A lone tryptophan projects from a helix near the N-terminus of the target, the DNA-binding protein YbaB from Pseudonocardiaceae. A 65-residue minibinder lays two helices around it. All structures and binding effects are computational predictions, with no experimental measurement behind them.

Target sequence: MNGDVLDPDAARERLAAWRERAEQVAANTQAMSERINEVKVSASDPQGLAEVTVDSTGSLVDLRLTDEIKRKAPAVVARAVMTALGLARNQAADRSQEIVTDTLGADSAAGREIAQRLGDRLRSGPAAEEPATPARRPPDDDEDYDVTSDFRS

Starting binder: MSRSRSSRKSSLYLDFFDAILRDLFRQFRKENPDDIPRREAREILREIRARAVKKLEKEEKRRRR

That tryptophan is target W18. Binder helix 1 runs from it toward target I114, R117 and R121, while helix 2 follows target L15, R19 and E23. Every replacement is in the binder, and each mutant is compared with the reference, the best design up to that point.

## Mutant 1

L24K/I48V/R51I is predicted to be severely damaging. In a shifted pose, K24 lies against target V25 instead of A22. On helix 2, the shorter V48 keeps target A22 but loses E23, and I51 cannot form the salt bridge that R51 makes to E23. Any of these losses could contribute, and the starting design remains the reference.

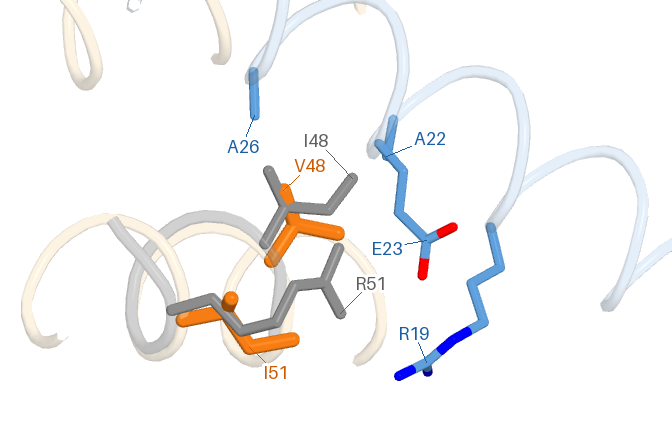
I48V/R51I near target R19, A22, E23 and A26, with the old binder laid onto the new pose, old side chains gray, new ones orange and target residues blue. Dashes in these pictures mark polar contacts in a single prediction; only those that persist from model to model count as bonds in the text.

## Mutant 2

E31Q/D35R is predicted to be tolerated. Neutral Q31 gives up a salt bridge to target R21, while R35 rests against target V5 and binder R22 pairs with target E113. These changes may offset one another. Neither replacement is kept.

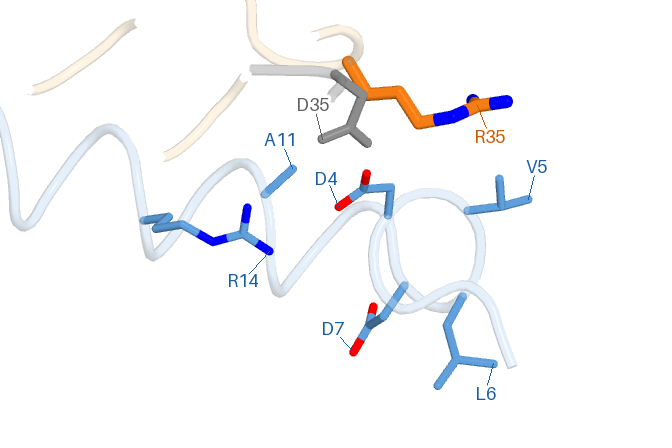
D35R beside target V5, L6, A11 and R14.

## Mutant 3

The calculation disfavors Y13F/L45I/R49S. F13 still meets target S33 and adds Q30, I45 stays on target W18, and S49 loses only a marginal contact with target T148. These contacts do not explain the decline, and the mutant is dropped.

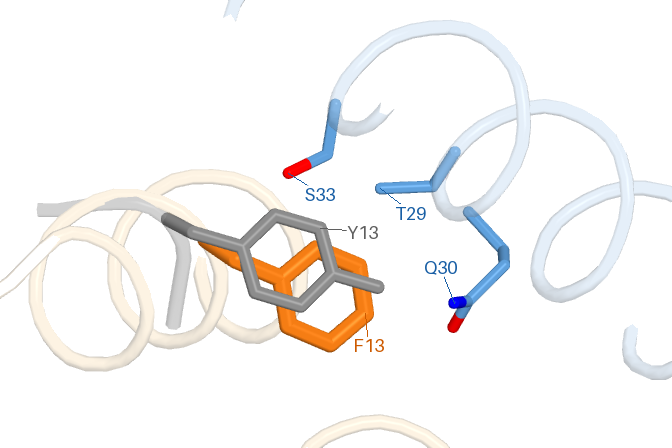
Y13F with target T29, Q30 and S33.

## Mutant 4

I20M/R46N/E59T leaves predicted binding essentially unchanged. The pose shifts, and M20 retains target T29, L104 and I114 while also reaching V25, so this patch appears to accept another nonpolar shape. Position 46 remains free of the target, and T59 removes a like charge near target E34. The reference stands.

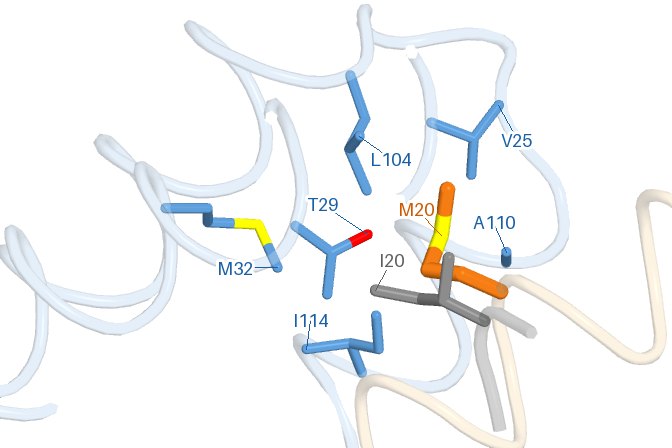
I20M among target V25, T29, L104 and I114.

## Mutant 5

F28L/L45K/E59D is predicted to diminish binding. In an altered pose, L28 touches target W18 and R21, but K45 abandons the W18 contact made by leucine. D59 has no lasting partner. Poorer nonpolar coverage of the indole ring is a plausible cause, and the replacements are discarded.

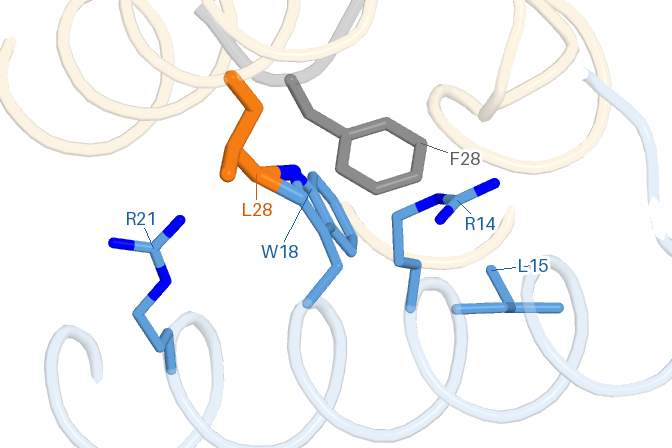
F28L next to target R14, L15, W18 and R21.

## Mutant 6

Y13S/D35P is neutral in the calculation. S13 hydrogen-bonds to target S33, where tyrosine packs in the reference, and P35 loses a faint contact with target V5. As the pose adjusts, binder F16 reaches target M32, A19 meets I114 and R22 pairs with E113. A large ring at position 13 seems dispensable, but the reference is unchanged.

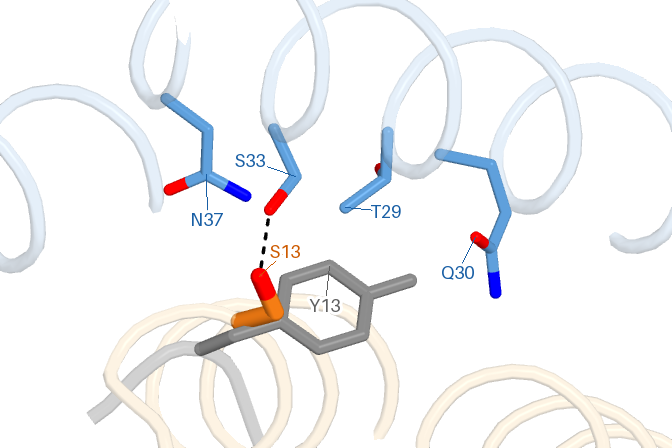
Y13S near target T29, Q30, S33 and N37.

## Mutant 7

F16R/D23R/R46A is disfavored by the calculation. R16 keeps target I114 and hydrogen-bonds to S33, but loses the L118 contact of phenylalanine. R23 settles on target A109 and A110, and position 46 stays uninvolved. A charge probably suits the I114/L118 surface poorly, although F16R is not tested alone. The mutant is not retained.

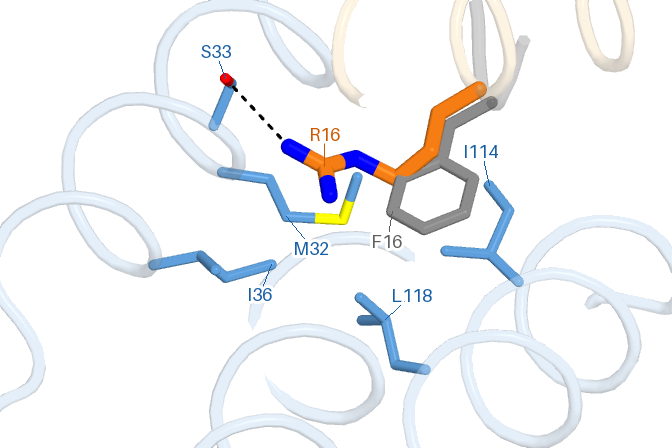
F16R with target S33, I114 and L118.

## Mutant 8

A large loss of binding is predicted for F28L/E31A/I44M. L28 and M44 keep the target partners of their predecessors, A31 loses the salt bridge to target R21, and binder A41 leaves target W18. Since mutant 2 tolerates losing that bridge, a poorer fit around the tryptophan is the likelier explanation. None is carried forward.

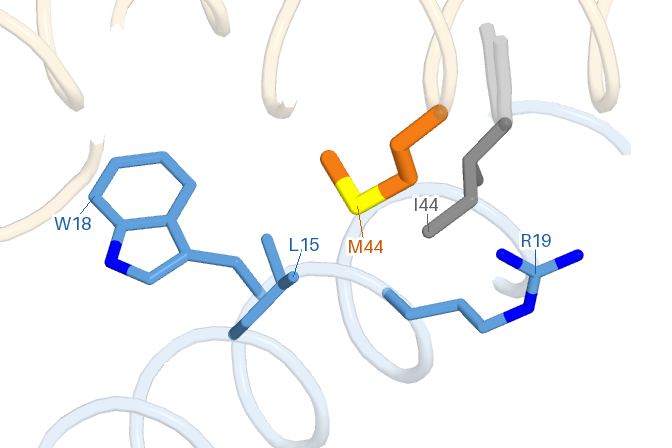
I44M against target L15, W18 and R19.

## Mutant 9

K9E/D34E is predicted to be tolerated, with no real gain. Position 9 has no stable target partner with either charge, and loop residue 34 only grazes target V5 at either length. Both appear peripheral in this pose, and the reference stays.

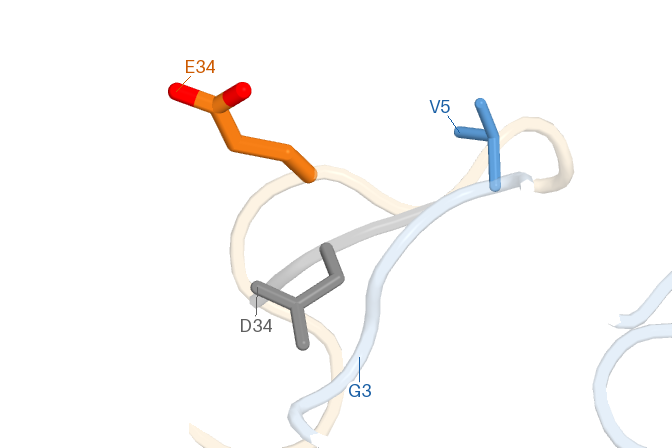
D34E near target G3 and V5.

## Mutant 10

I44E alone is predicted to diminish binding sharply. Isoleucine spans target L15, W18 and R19, whereas glutamate keeps only R19. It forms a salt bridge there, but binder E47 loses its own bridge to that arginine. The replacement apparently sacrifices hydrophobic packing merely to exchange one ion pair for another, and it is rejected.

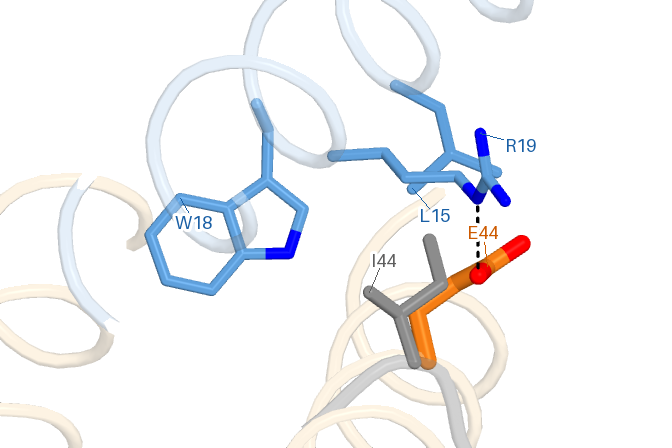
I44E beside target L15, W18 and R19.

## Mutant 11

A19I is predicted to boost binding. Alanine on helix 1 scarcely reaches target A110, whereas isoleucine, in a shifted pose, lies against A110, E113, I114 and R117. The larger side chain probably fills a gap lined by nonpolar residues and the aliphatic stems of charged ones. This mutant becomes the reference.

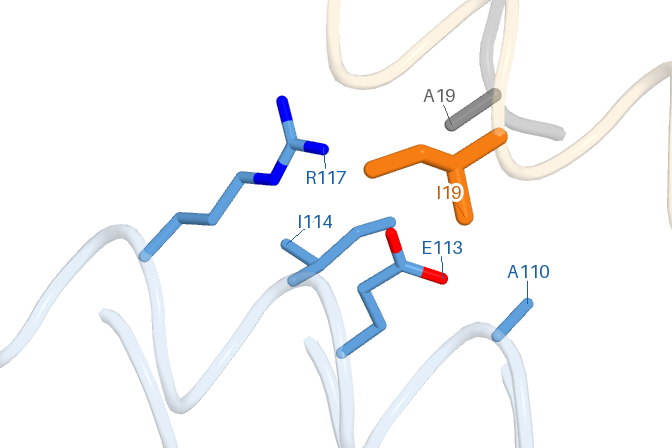
A19I with target A110, E113, I114 and R117.

## Mutant 12

K9Q/L12Q/D15E is predicted to be advantageous. Q9 adds target N37 to its contact with T57, and Q12 hydrogen-bonds to target R121, against which leucine only packs. D15 has no steady partner in the current reference, but the longer E15 forms salt bridges to target R117 and R121. Polar groups of sufficient reach seem to suit these arginines, though individual contributions are unresolved. All three are carried forward.

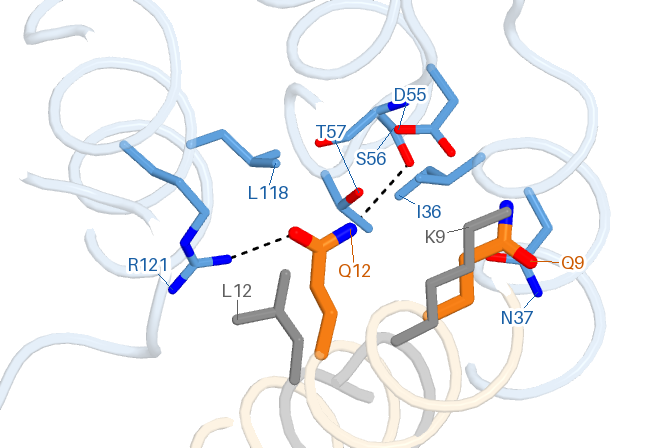
K9Q/L12Q near target N37, T57 and R121.

## Mutant 13

Q12I/E15S/R46N is predicted to be damaging. I12 trades the hydrogen bond to target R121 for simple packing, and S15 loses the salt bridges to target R117 and R121. N46 also drops a contact with target F151. The result is consistent with a need for polar partners at the arginines, and the reference holds.

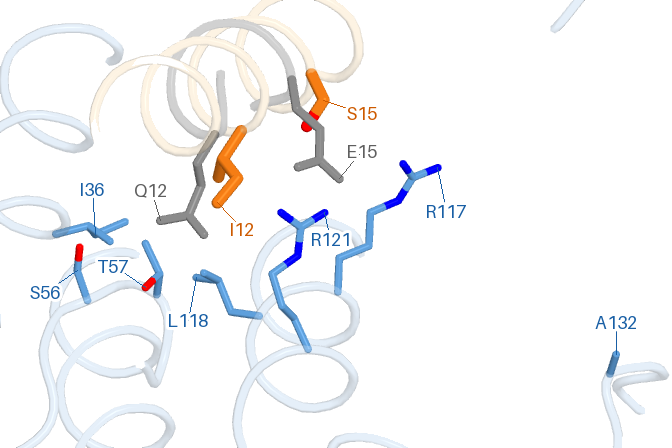
Q12I/E15S with target T57, R117, L118 and R121.

## Mutant 14

The calculation strongly disfavors I19N/R29T/K55S. N19 loses the whole patch formed by target A110, E113, I114 and R117, and the pose moves. S55 gives up a hydrogen bond to target Q30, while position 29 lacks a partner before and after. Given mutant 11, removing the isoleucine is probably a major cause. The mutant is set aside.

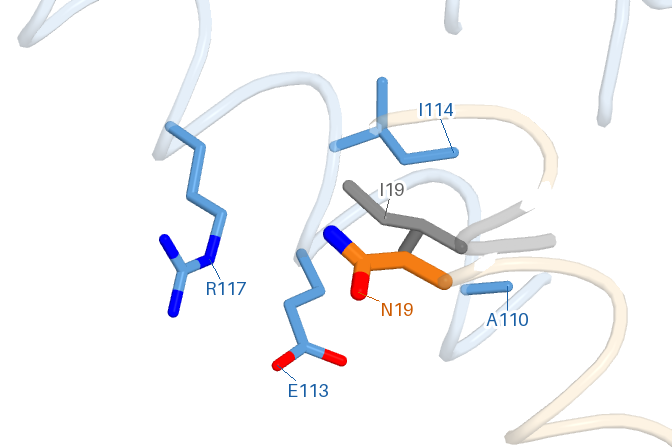
I19N facing target A110, E113, I114 and R117.

## Mutant 15

L24Q is predicted to diminish binding. Leucine sits among target W18, R21, A22 and V25. Glutamine packs only on V25, with a backbone hydrogen bond to W18, and the hydrogen bonds from binder Q27 to target R21 and binder A41 to target W18 disappear. An amide seems a poor substitute on this largely nonpolar surface, so L24 stays.

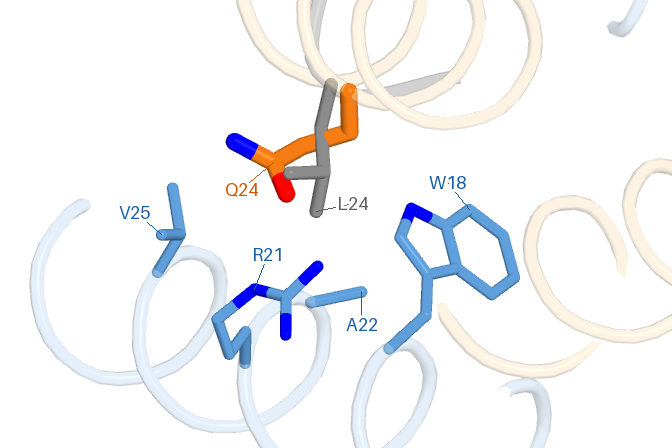
L24Q among target W18, R21, A22 and V25.

## Mutant 16

For L24R/Q27E/R51K, the predicted effect is severely damaging. R24 retains only target V25, and E27 loses the hydrogen bond to target R21. K51 fails to keep the salt bridge to target E23 despite its positive charge. As in mutant 1, positions 24 and 51 change together, so their costs cannot be separated. The reference is kept.

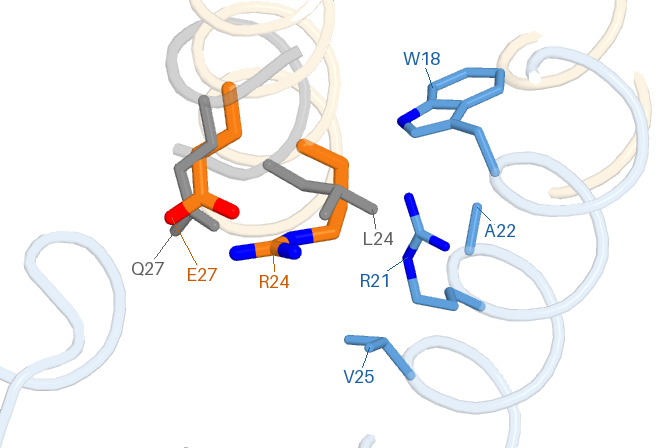
L24R/Q27E near target W18, R21, A22 and V25.

## Mutant 17

I44F/E47P/I48V is heavily disfavored by the calculation. F44 adds target L15 to W18 and R19, and V48 keeps target A22 and E23. P47 removes the salt bridge to target R19, and binder Q12 loses its hydrogen bond to target R121. Proline may distort helix 2, and the bulky ring may fit poorly. Nothing is adopted.

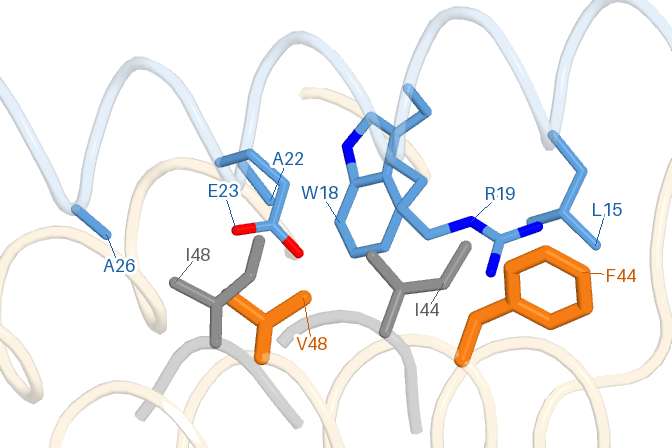
I44F/I48V along target L15, W18, R19, A22 and E23.

## Mutant 18

Y13S/P37L is favored by the calculation. S13 exchanges tyrosine's packing on target T29, Q30 and S33 for a hydrogen bond to target N37. Binder Q9 gains a hydrogen bond to the N37 backbone, and Q12 reaches target T57. Unlike proline, L37 brushes target A11, R14 and L15. Y13S is part of a neutral pair in mutant 6, so the gain may depend on P37L or on the replacements adopted since. Both are kept.

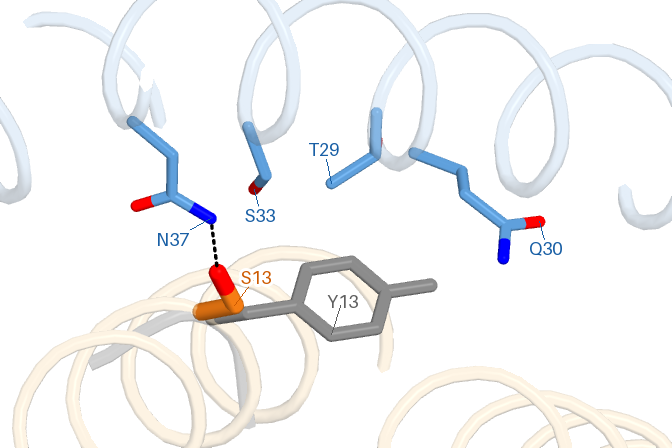
Y13S beside target T29, Q30, S33 and N37.

## The final design

Mutant 18 is the best design overall and carries K9Q/L12Q/Y13S/D15E/A19I/P37L. It is predicted to bind far better than the starting design, with a confidently modelled interface.

Final binder: MSRSRSSRQSSQSLEFFDIILRDLFRQFRKENPDDILRREAREILREIRARAVKKLEKEEKRRRR

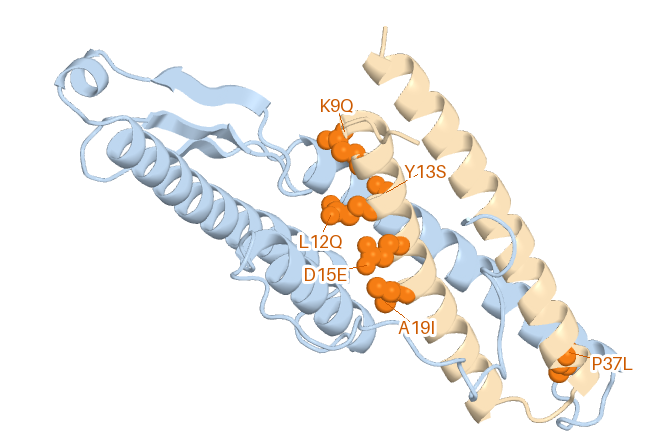
The whole final complex, with the target pale blue, the binder pale orange and side chains that differ from the start as orange spheres.

## What the target asks of a binder

The predictions favor nonpolar coverage of target W18 and its neighbors, supplied by binder L24, F28, A41, I44 and L45. The evidence is most direct for L24 and I44, where a single polar or charged replacement is disfavored. Even conservative changes at binder positions 28, 44, 45 and 48 occur only in disfavored mutants, although always alongside other replacements.

A second hydrophobic patch, around target A110, I114 and L118, is covered by binder F16, I19 and I20. Isoleucine is favored over alanine at position 19, and methionine appears tolerated at 20.

At the edges, the calculations favor matched polar groups: binder Q12 and E15 for target R117 and R121, and binder Q9 and S13 for target N37. Binder E47 and R51 pair with target R19 and E23, and every mutant that breaks either bridge is strongly disfavored, though other contacts or residues change too.

The predictions argue against placing charges or amides in either hydrophobic patch, stripping the target arginines of their partners, or putting proline in the middle of helix 2. A new salt bridge is not expected to compensate for lost packing on the tryptophan.